# Substitutions in a minibinder against a GNAT family acetyltransferase

The site on this GNAT family acetyltransferase from Bifidobacteriaceae posed a problem of mixed chemistry, with charged helical surfaces lying beside aromatic side chains and loops. Covering aromatic rings is generally favorable, but polar groups stripped of water need new partners. All structures and binding effects described here came from computation rather than experiment.

Target sequence: MKNIEIKKLDYLEAKDNMNIILDLYLKAFPKELDRIDNVRERILDSLRYNNSALLLVATMNNRIIGVLYGIELLQDNWYAHQIKPFLSENYDWFNQSLELNELFVDTEFQHLGVGSALMKKVENLELYKTIILSTKKDDNAVALDFYNKLGYSLLTDNWKSYYGPIYCVLYKKF

Starting sequence of the 79-residue binder: MKELLKEMKILVAIAEKIYSPYADGQVRRELRIPRKQADKVPDDDEEAIDELFDMFNVVVDFAIKKEPELADELNKLKR

Predicted structure:
Amino acid sequence: MKNIEIKKLDYLEAKDNMNIILDLYLKAFPKELDRIDNVRERILDSLRYNNSALLLVATMNNRIIGVLYGIELLQDNWYAHQIKPFLSENYDWFNQSLELNELFVDTEFQHLGVGSALMKKVENLELYKTIILSTKKDDNAVALDFYNKLGYSLLTDNWKSYYGPIYCVLYKKF
Amino acid sequence: MKELLKEMKILVAIAEKIYSPYADGQVRRELRIPRKQADKVPDDDEEAIDELFDMFNVVVDFAIKKEPELADELNKLKR
Repeated sequence: MKNIEIKKLDYLEAKDNMNIILDLYLKAFPKELDRIDNVRERILDSLRYNNSALLLVATMNNRIIGVLYGIELLQDNWYAHQIKPFLSENYDWFNQSLELNELFVDTEFQHLGVGSALMKKVENLELYKTIILSTKKDDNAVALDFYNKLGYSLLTDNWKSYYGPIYCVLYKKF
Repeated sequence: MKELLKEMKILVAIAEKIYSPYADGQVRRELRIPRKQADKVPDDDEEAIDELFDMFNVVVDFAIKKEPELADELNKLKR
């Protein structure tokens, strides 16, 4: 994969590439049109005002083919509020933890290890004691196998999100 | 059941008005979801409509956590 590069984007770079990023999001998640405005605003607002925000893009021949986005897991975050009942009290989940909020790869470029490369780039930053994320429990064996092969452990398989589906919450400690 | 979907849009608009001075971007973004879903849920699907109100109540609870002084006003919107 010598032509795949992973690059961290700042606010201005994200703004300039946001339409491309959102096109990739819809390609990967075609039923999520309702969430486009929220994804746009969350990424741009966090990169503008939150120094912990992380936006990585994977490129091949200067074409964006994969995206990873996350922020520091803080007690006041929406995600933290939702999963708090499942967080064990004997671990400091809010100390150097990344909540990974988006990971998607261009469907034409799947099976090239792009998602694994993005995840390993985040892990190799050595900025986090924990990475935590959620993915659907049902009809989602490919994603669950992907995270399992990357060494992610199950925190719960029974988080009923307000969106309706049941989620698995997965984590990896470093 | 069509009246319940109209009620959801009204409740979101009221919540947005109550919360607008505080301008937390995450609360605003999460209020969009039940509003948009009210246009898509079939008006004869009682379970999906109930889940829509549950979704709205979760966002209201988060808004109250962010601004506890609004609890009395916002709690009146929950079903």

The binder faced the target with helices 2 and 3. Substitutions refer to the binder, and each variant was compared with the parent sequence, the best design at that point.

## R32N+E51Y+M55V+K65Y

R32N+E51Y+M55V+K65Y seemed to hurt predicted binding severely, leaving no reliable model of the complex. In the parent, R32 and E51 formed salt bridges with target E41 and K160, M55 rested on target Y162, and K65 hydrogen-bonded to the backbone of target Q75. The neutral replacements could not form those bridges, although no single cause was isolated.

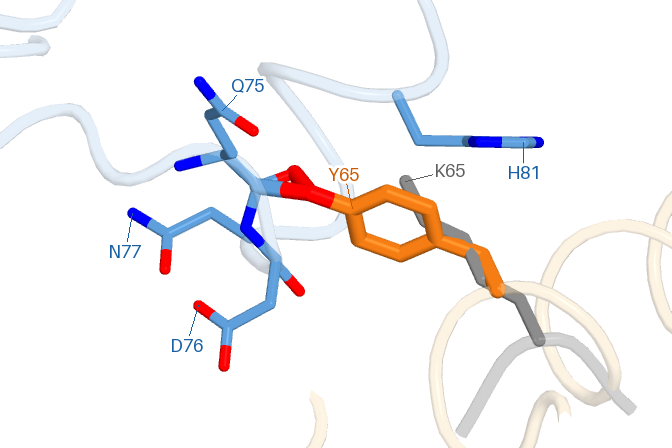
K65Y near target Q75, D76, N77 and H81, with the old side chain in gray, the new one in orange and target residues in blue. Only one of the repeated predictions is pictured each time, with dashes for its possible hydrogen bonds; the discussion ignores those that don't recur across predictions.

## E51R

In this binder, E51R did not appreciably alter predicted binding. The charge reversal in helix 3 removed the bridge to target K160, and arginine only grazed target Y162 and G164. Binder D54 gained packing against target Y162. The bridge therefore appeared dispensable, and the parent was retained.

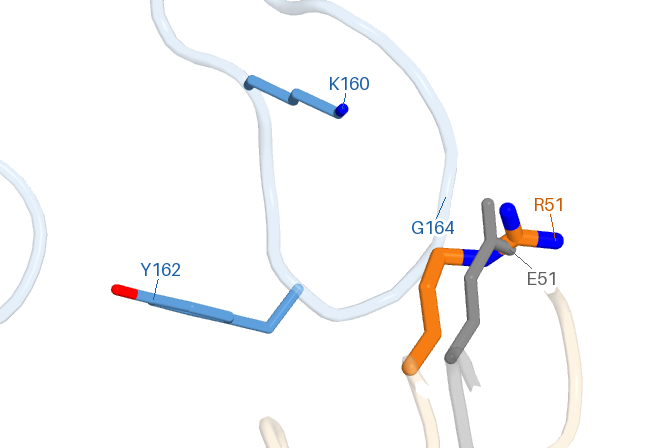
E51R near target K160, Y162 and G164.

## F62W

In the F62W variant, the modelled interaction was greatly weakened, and no dependable pose emerged. F62, in helix 3, had nestled against target N77, W78 and H81. The larger indole may not have fitted the space that held the phenyl ring.

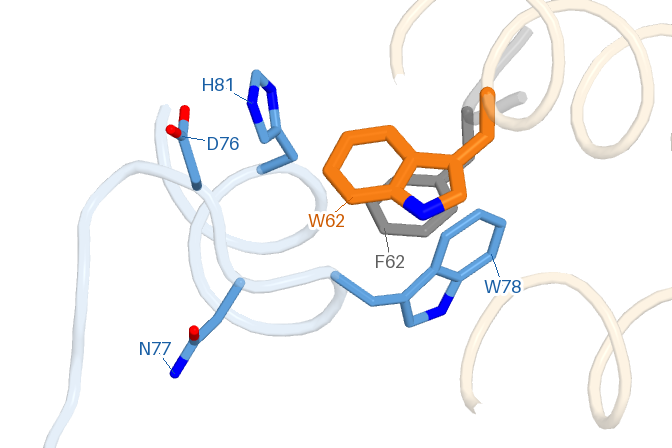
F62W near target D76, N77, W78 and H81.

## Q26F+R29S+K40I+F62N

Q26F+R29S+K40I+F62N appeared highly damaging to predicted binding, and the binder could not be placed with confidence. Serine could not reproduce the salt bridge from R29 to target D45, nor isoleucine that from K40 to target D34. The F62 ring was also removed, and Q26, which had lain against target W78, became bulkier. Any of these could have contributed.

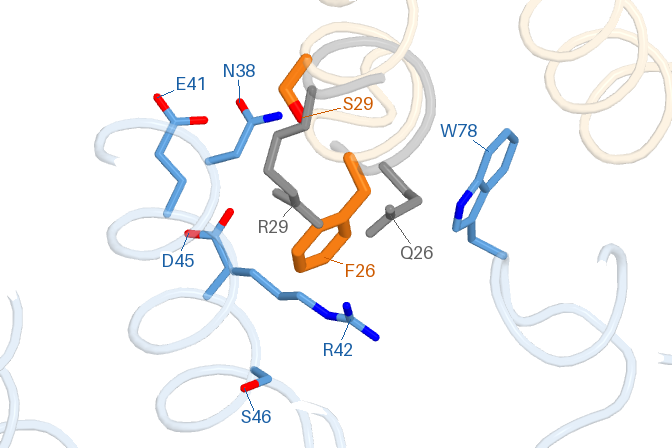
R29S and Q26F, superimposed on the parent's pose, near target N38, E41, R42, D45, S46 and W78.

## R29Q+R32Y+I33M+V58M

R29Q+R32Y+I33M+V58M sharply reduced computed binding and left the pose unresolved. Helix 2 lost the arginines that had paired with target D45 and E41, a plausible cost on an acidic surface. Flexible methionines also replaced I33 and V58, both of which had touched target Y162.

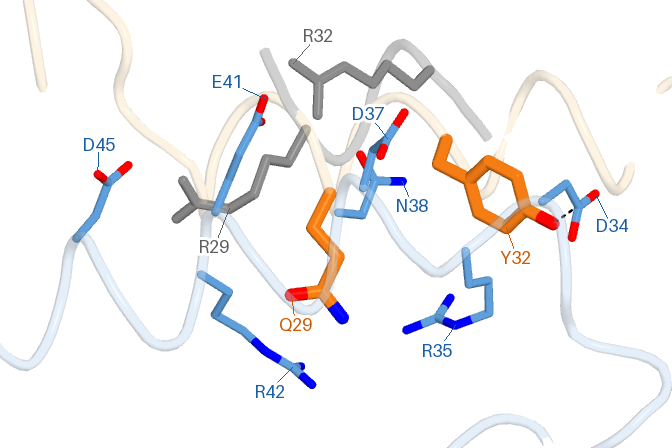
R29Q and R32Y near target D34, R35, D37, N38, E41, R42 and D45.

## R32Y+K36H+M55Y+V59W

With R32Y+K36H+M55Y+V59W, the predicted strength of the interaction was preserved, although the pose shifted. Y32 lay against target N38 without the bridge to target E41, and H36 lost the lysine's hold on target D34. In helix 3, Y55 extended its contact from target Y162 to W78 and S161, while W59 packed against target W78. Added aromatic packing may have offset the polar losses. The parent was kept.

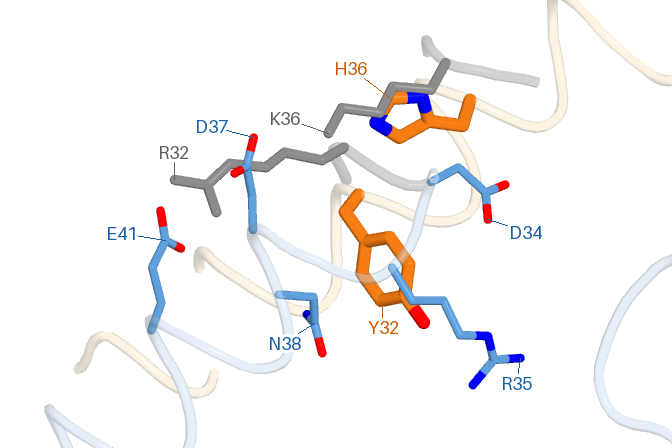
R32Y and K36H near target D34, R35, D37, N38 and E41.

## E51R+D54G+V58N+K65V

E51R+D54G+V58N+K65V seemed to help predicted binding greatly, and this variant became the parent sequence. V58 had offered only nonpolar contact with target W78 and Y162, whereas N58 hydrogen-bonded to target H81 and Q82 while still touching Y162. R51 and G54 brushed target Y162. V65 packed against target D76 in place of the lysine's bond to target Q75, and binder K66 gained a salt bridge to that aspartate. The new hydrogen bonds offered a likely explanation, but this comparison could not apportion credit.

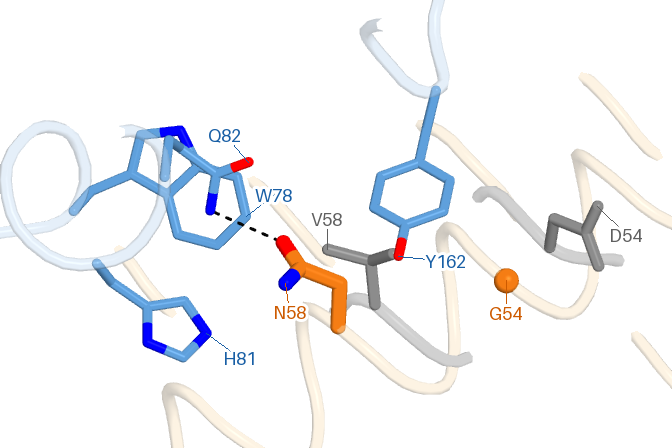
V58N and D54G near target W78, H81, Q82 and Y162.

## R32K+I33H+N58D+F62I

In this background, R32K+I33H+N58D+F62I lowered predicted binding substantially. K32 kept the bridge to target E41 but not the hydrogen bond to target N38, and H33 lost isoleucine's packing on target R35 and Y163. D58 bonded to target H81 and Y162 but no longer to Q82, while I62 reached only target H81. Similar charge or shape was apparently insufficient for this set of replacements.

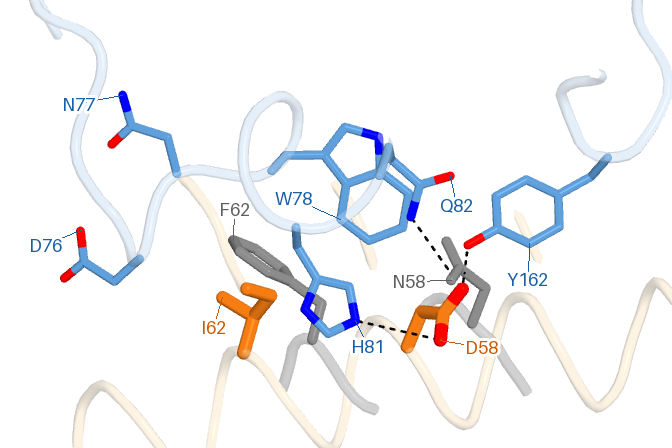
N58D and F62I near target D76, N77, W78, H81, Q82 and Y162.

## R29S+K36R+V59L+D61E

In the R29S+K36R+V59L+D61E variant, the computed interaction was much weaker, with no credible pose. The last three substitutions were conservative, at positions facing target D34, W78 and H81, respectively. R29S was more drastic, removing a side chain that lay along target N38, E41 and R42 and paired with D45. It was the likeliest cause, though untested alone.

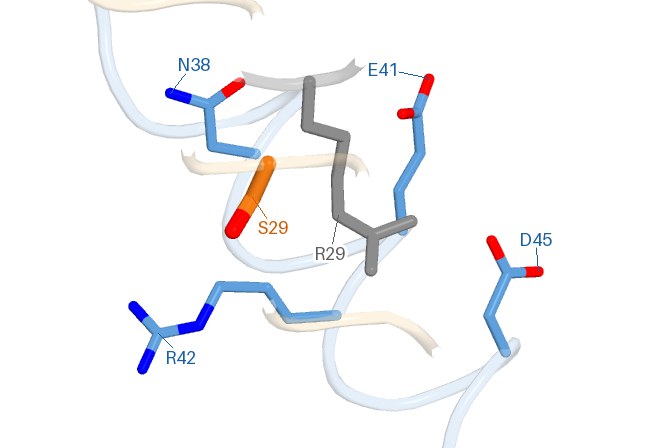
R29S near target N38, E41, R42 and D45.

## I33T

I33T appeared to help predicted binding and was carried forward. I33, in helix 2, had packed against target R35 and Y163, whereas threonine made no persistent contact. Binder Q37 and V41 now packed against target Y163, and binder Q26 exchanged packing on target W78 for a bond to its backbone. The smaller residue may have let the tyrosine settle elsewhere on the binder.

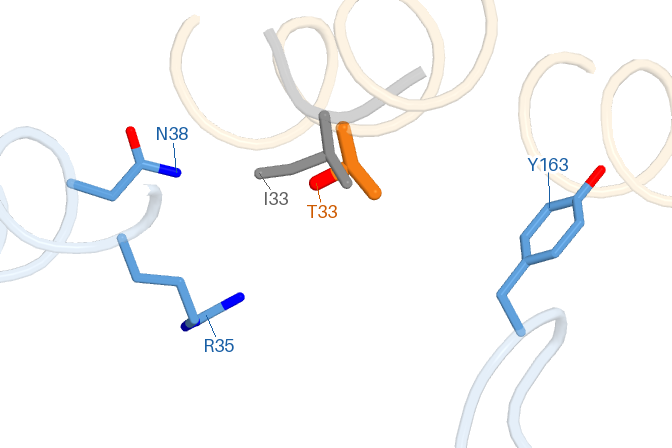
I33T near target R35, N38 and Y163.

## R32I

R32I strongly reduced modelled binding. Arginine had hydrogen-bonded to target N38 and formed a salt bridge with target E41, but isoleucine scarcely reached either. Further away, binder N58 lost its backbone bond to target H81. The arginine's polar contacts thus seemed valuable, although the earlier variant containing Y32 suggested that other changes could compensate for them.

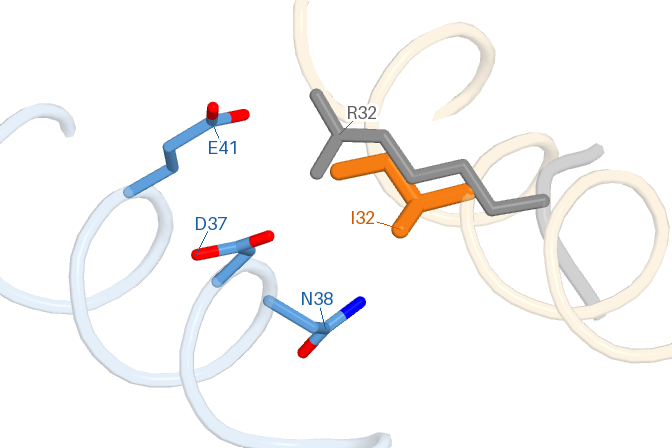
R32I near target D37, N38 and E41.

## R29K+A48L+R51F+L52F

With R29K+A48L+R51F+L52F, the predicted interaction was severely weakened and no convincing complex formed. Lysine retained the charge of R29 but lacked its broad guanidinium group. In helix 3, the backbones of A48 and L52 had bonded to target Y163, and R51 to the backbone of target Y162. Bulky hydrophobic replacements may have obstructed this close approach.

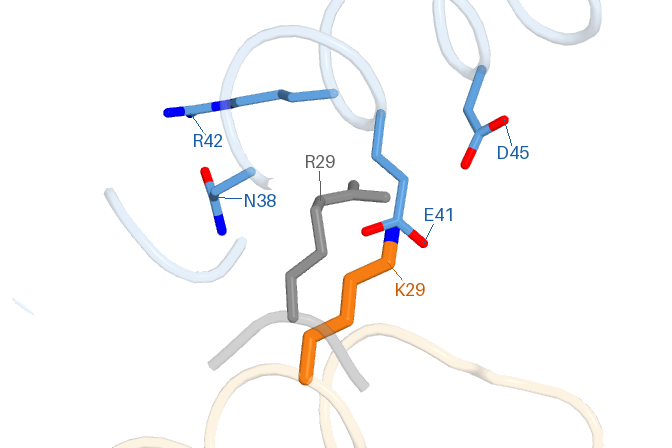
R29K near target N38, E41, R42 and D45.

## N58V

The reversion N58V seemed to hurt computed binding considerably. Valine packed against target W78 and Y162, but the hydrogen bonds to target H81 and Q82 disappeared. So did the bonds from binder R51 and L52 to target Y162 and Y163. This single substitution supported a major role for N58, whose amide can both donate and accept hydrogen bonds.

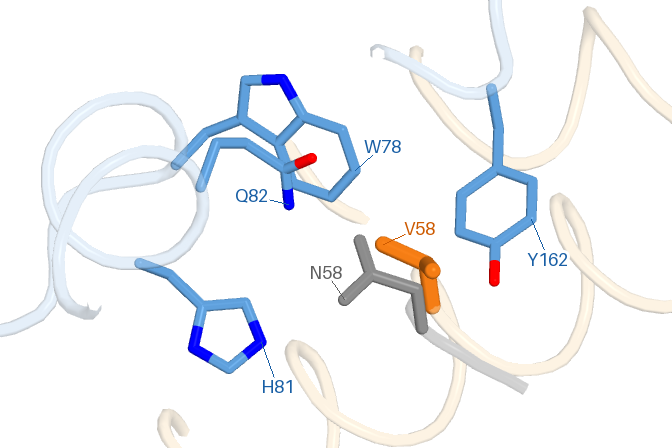
N58V near target W78, H81, Q82 and Y162.

## R29L+R32H+A48F+L52V

In this binder, R29L+R32H+A48F+L52V cut predicted binding steeply, and the pose became uncertain. Leucine and a largely neutral histidine were poor substitutes for arginines facing target D45 and E41. The side chains at 48 and 52, beside target Y163, changed size as well, so the loss could not be assigned to one helix.

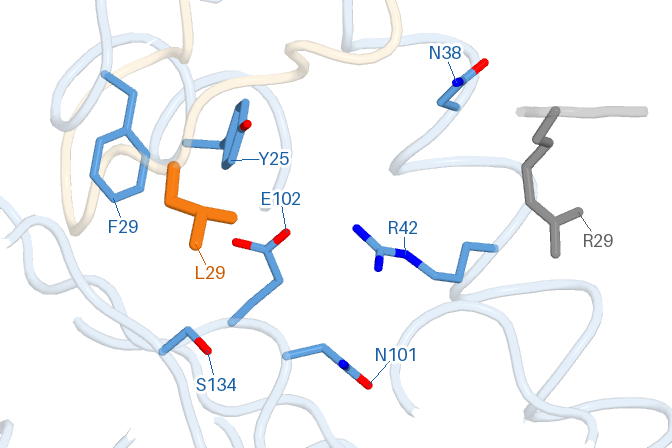
R29L, superimposed on the parent's pose, with target Y25, F29, N38, R42, N101, E102 and S134.

## V41M+A48D+R51V+F62V

In the V41M+A48D+R51V+F62V variant, the modelled interaction was far weaker, without a trustworthy pose. Loop residue V41 and helix 3 residues A48 and R51 had all contacted target Y163, so its surroundings changed in both shape and charge. Valine at 62 was also probably too short to cover target N77, W78 and H81.

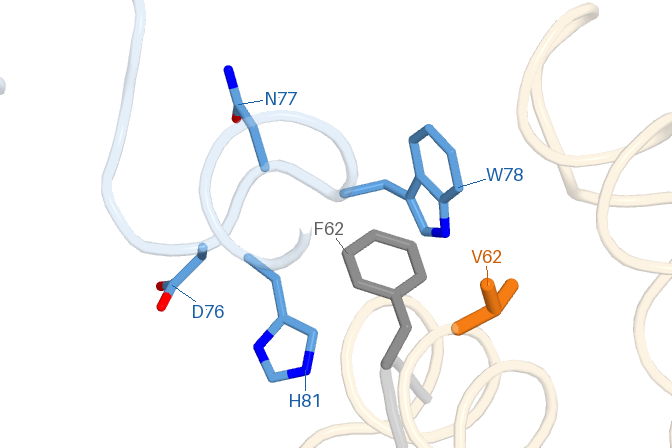
F62V near target D76, N77, W78 and H81.

## F62M

F62M appeared very harmful to predicted binding and yielded no well-defined complex. Methionine kept the hydrophobic character but lacked the flat ring that had lain against target N77, W78 and H81. Together with F62W, this suggested a requirement for a particular size and shape.

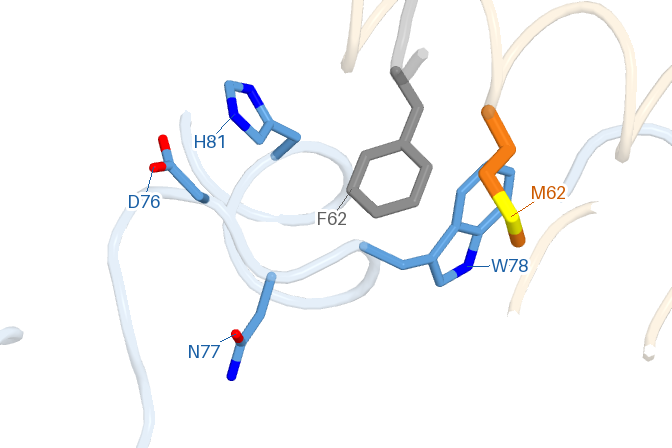
F62M near target D76, N77, W78 and H81.

## G25K+T33E+D43E+E67Q

G25K+T33E+D43E+E67Q boosted predicted binding and became the parent sequence. In helix 2, K25 packed against target D45 and Y49, where glycine had made no lasting contact. Binder Y22 also engaged target D45, S46 and Y49. Positions 33, 43 and 67 lacked stable contacts both before and after. The extended interface may have outweighed lost hydrogen bonds to target D34, N38 and W78, although K25 was not tested separately.

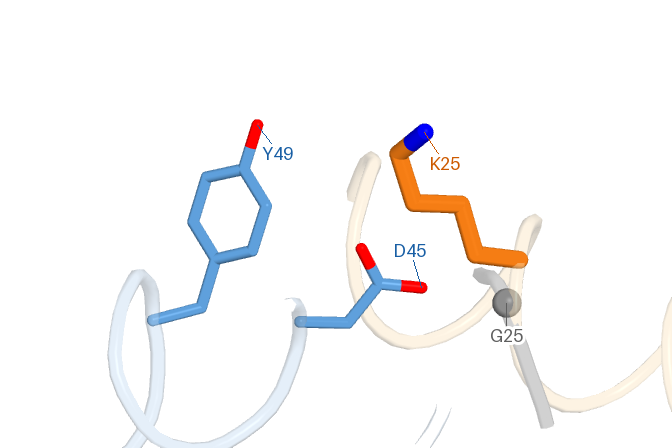
G25K near target D45 and Y49.

## E30A+R32V+R51I+F62Y

With E30A+R32V+R51I+F62Y, the predicted interaction was weakened, and the parent was retained. A30 lost glutamate's hydrogen bond to target W78, V32 lost the bridge to target E41, and I51 packed against target Y162 and Y163 without arginine's bond to the Y162 backbone. Y62 preserved the ring's packing and bonded to the backbone of target D76 and W78. The polar losses probably outweighed that gain.

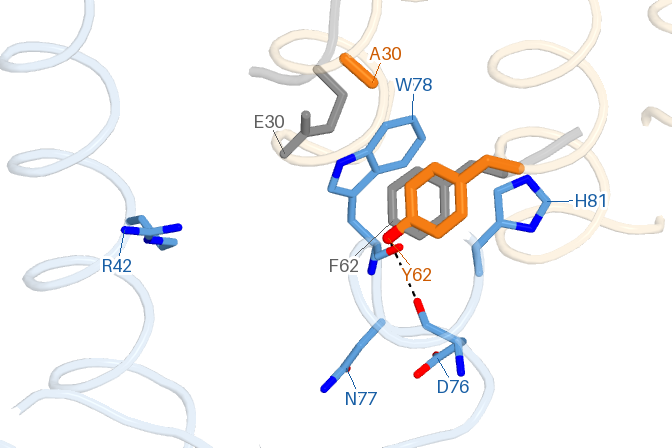
F62Y and E30A near target R42, D76, N77, W78 and H81.

## Final design and preferences of the site

The best design carried G25K+I33E+D43E+E51R+D54G+V58N+K65V+E67Q relative to the start. Its interface was modelled with confidence, and its predicted binding was far better.

Final sequence: MKELLKEMKILVAIAEKIYSPYADKQVRRELREPRKQADKVPEDDEEAIDRLFGMFNNVVDFAIVKQPELADELNKLKR

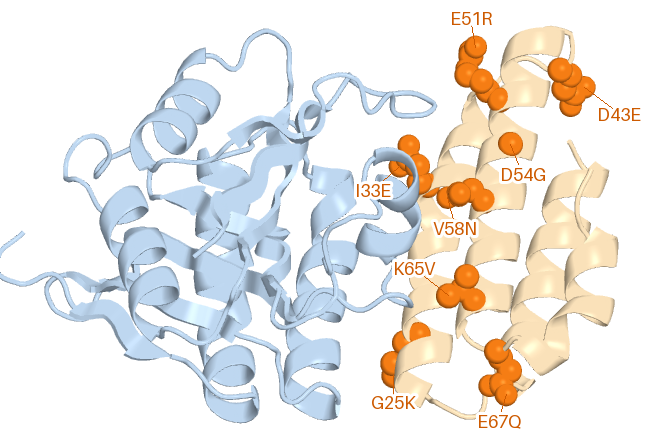
The final complex, with the target in pale blue, the binder in pale orange and side chains differing from the start as orange spheres.

On helix 2, the predictions favored long basic side chains facing the target's acidic surface, with R32 paired to target E41 and R29 to target D45. Every variant lacking R29 lost a reliable pose, although each carried other substitutions. Binder Y22 and K25 extended the interface to target Y49, while position 33 did not need a hydrophobic residue.

On helix 3, the predictions favored an amide at 58 for target H81 and Q82, and a phenyl ring at 62 against target N77, W78 and H81. Tyrosine at 62 remained an open question. Binder A48, L52 and G54 made backbone hydrogen bonds to target Y162 or Y163, which tentatively argued against added bulk there. The clearest changes to avoid, each predicted to be costly on its own, were isoleucine at 32, valine at 58, and tryptophan or methionine at 62.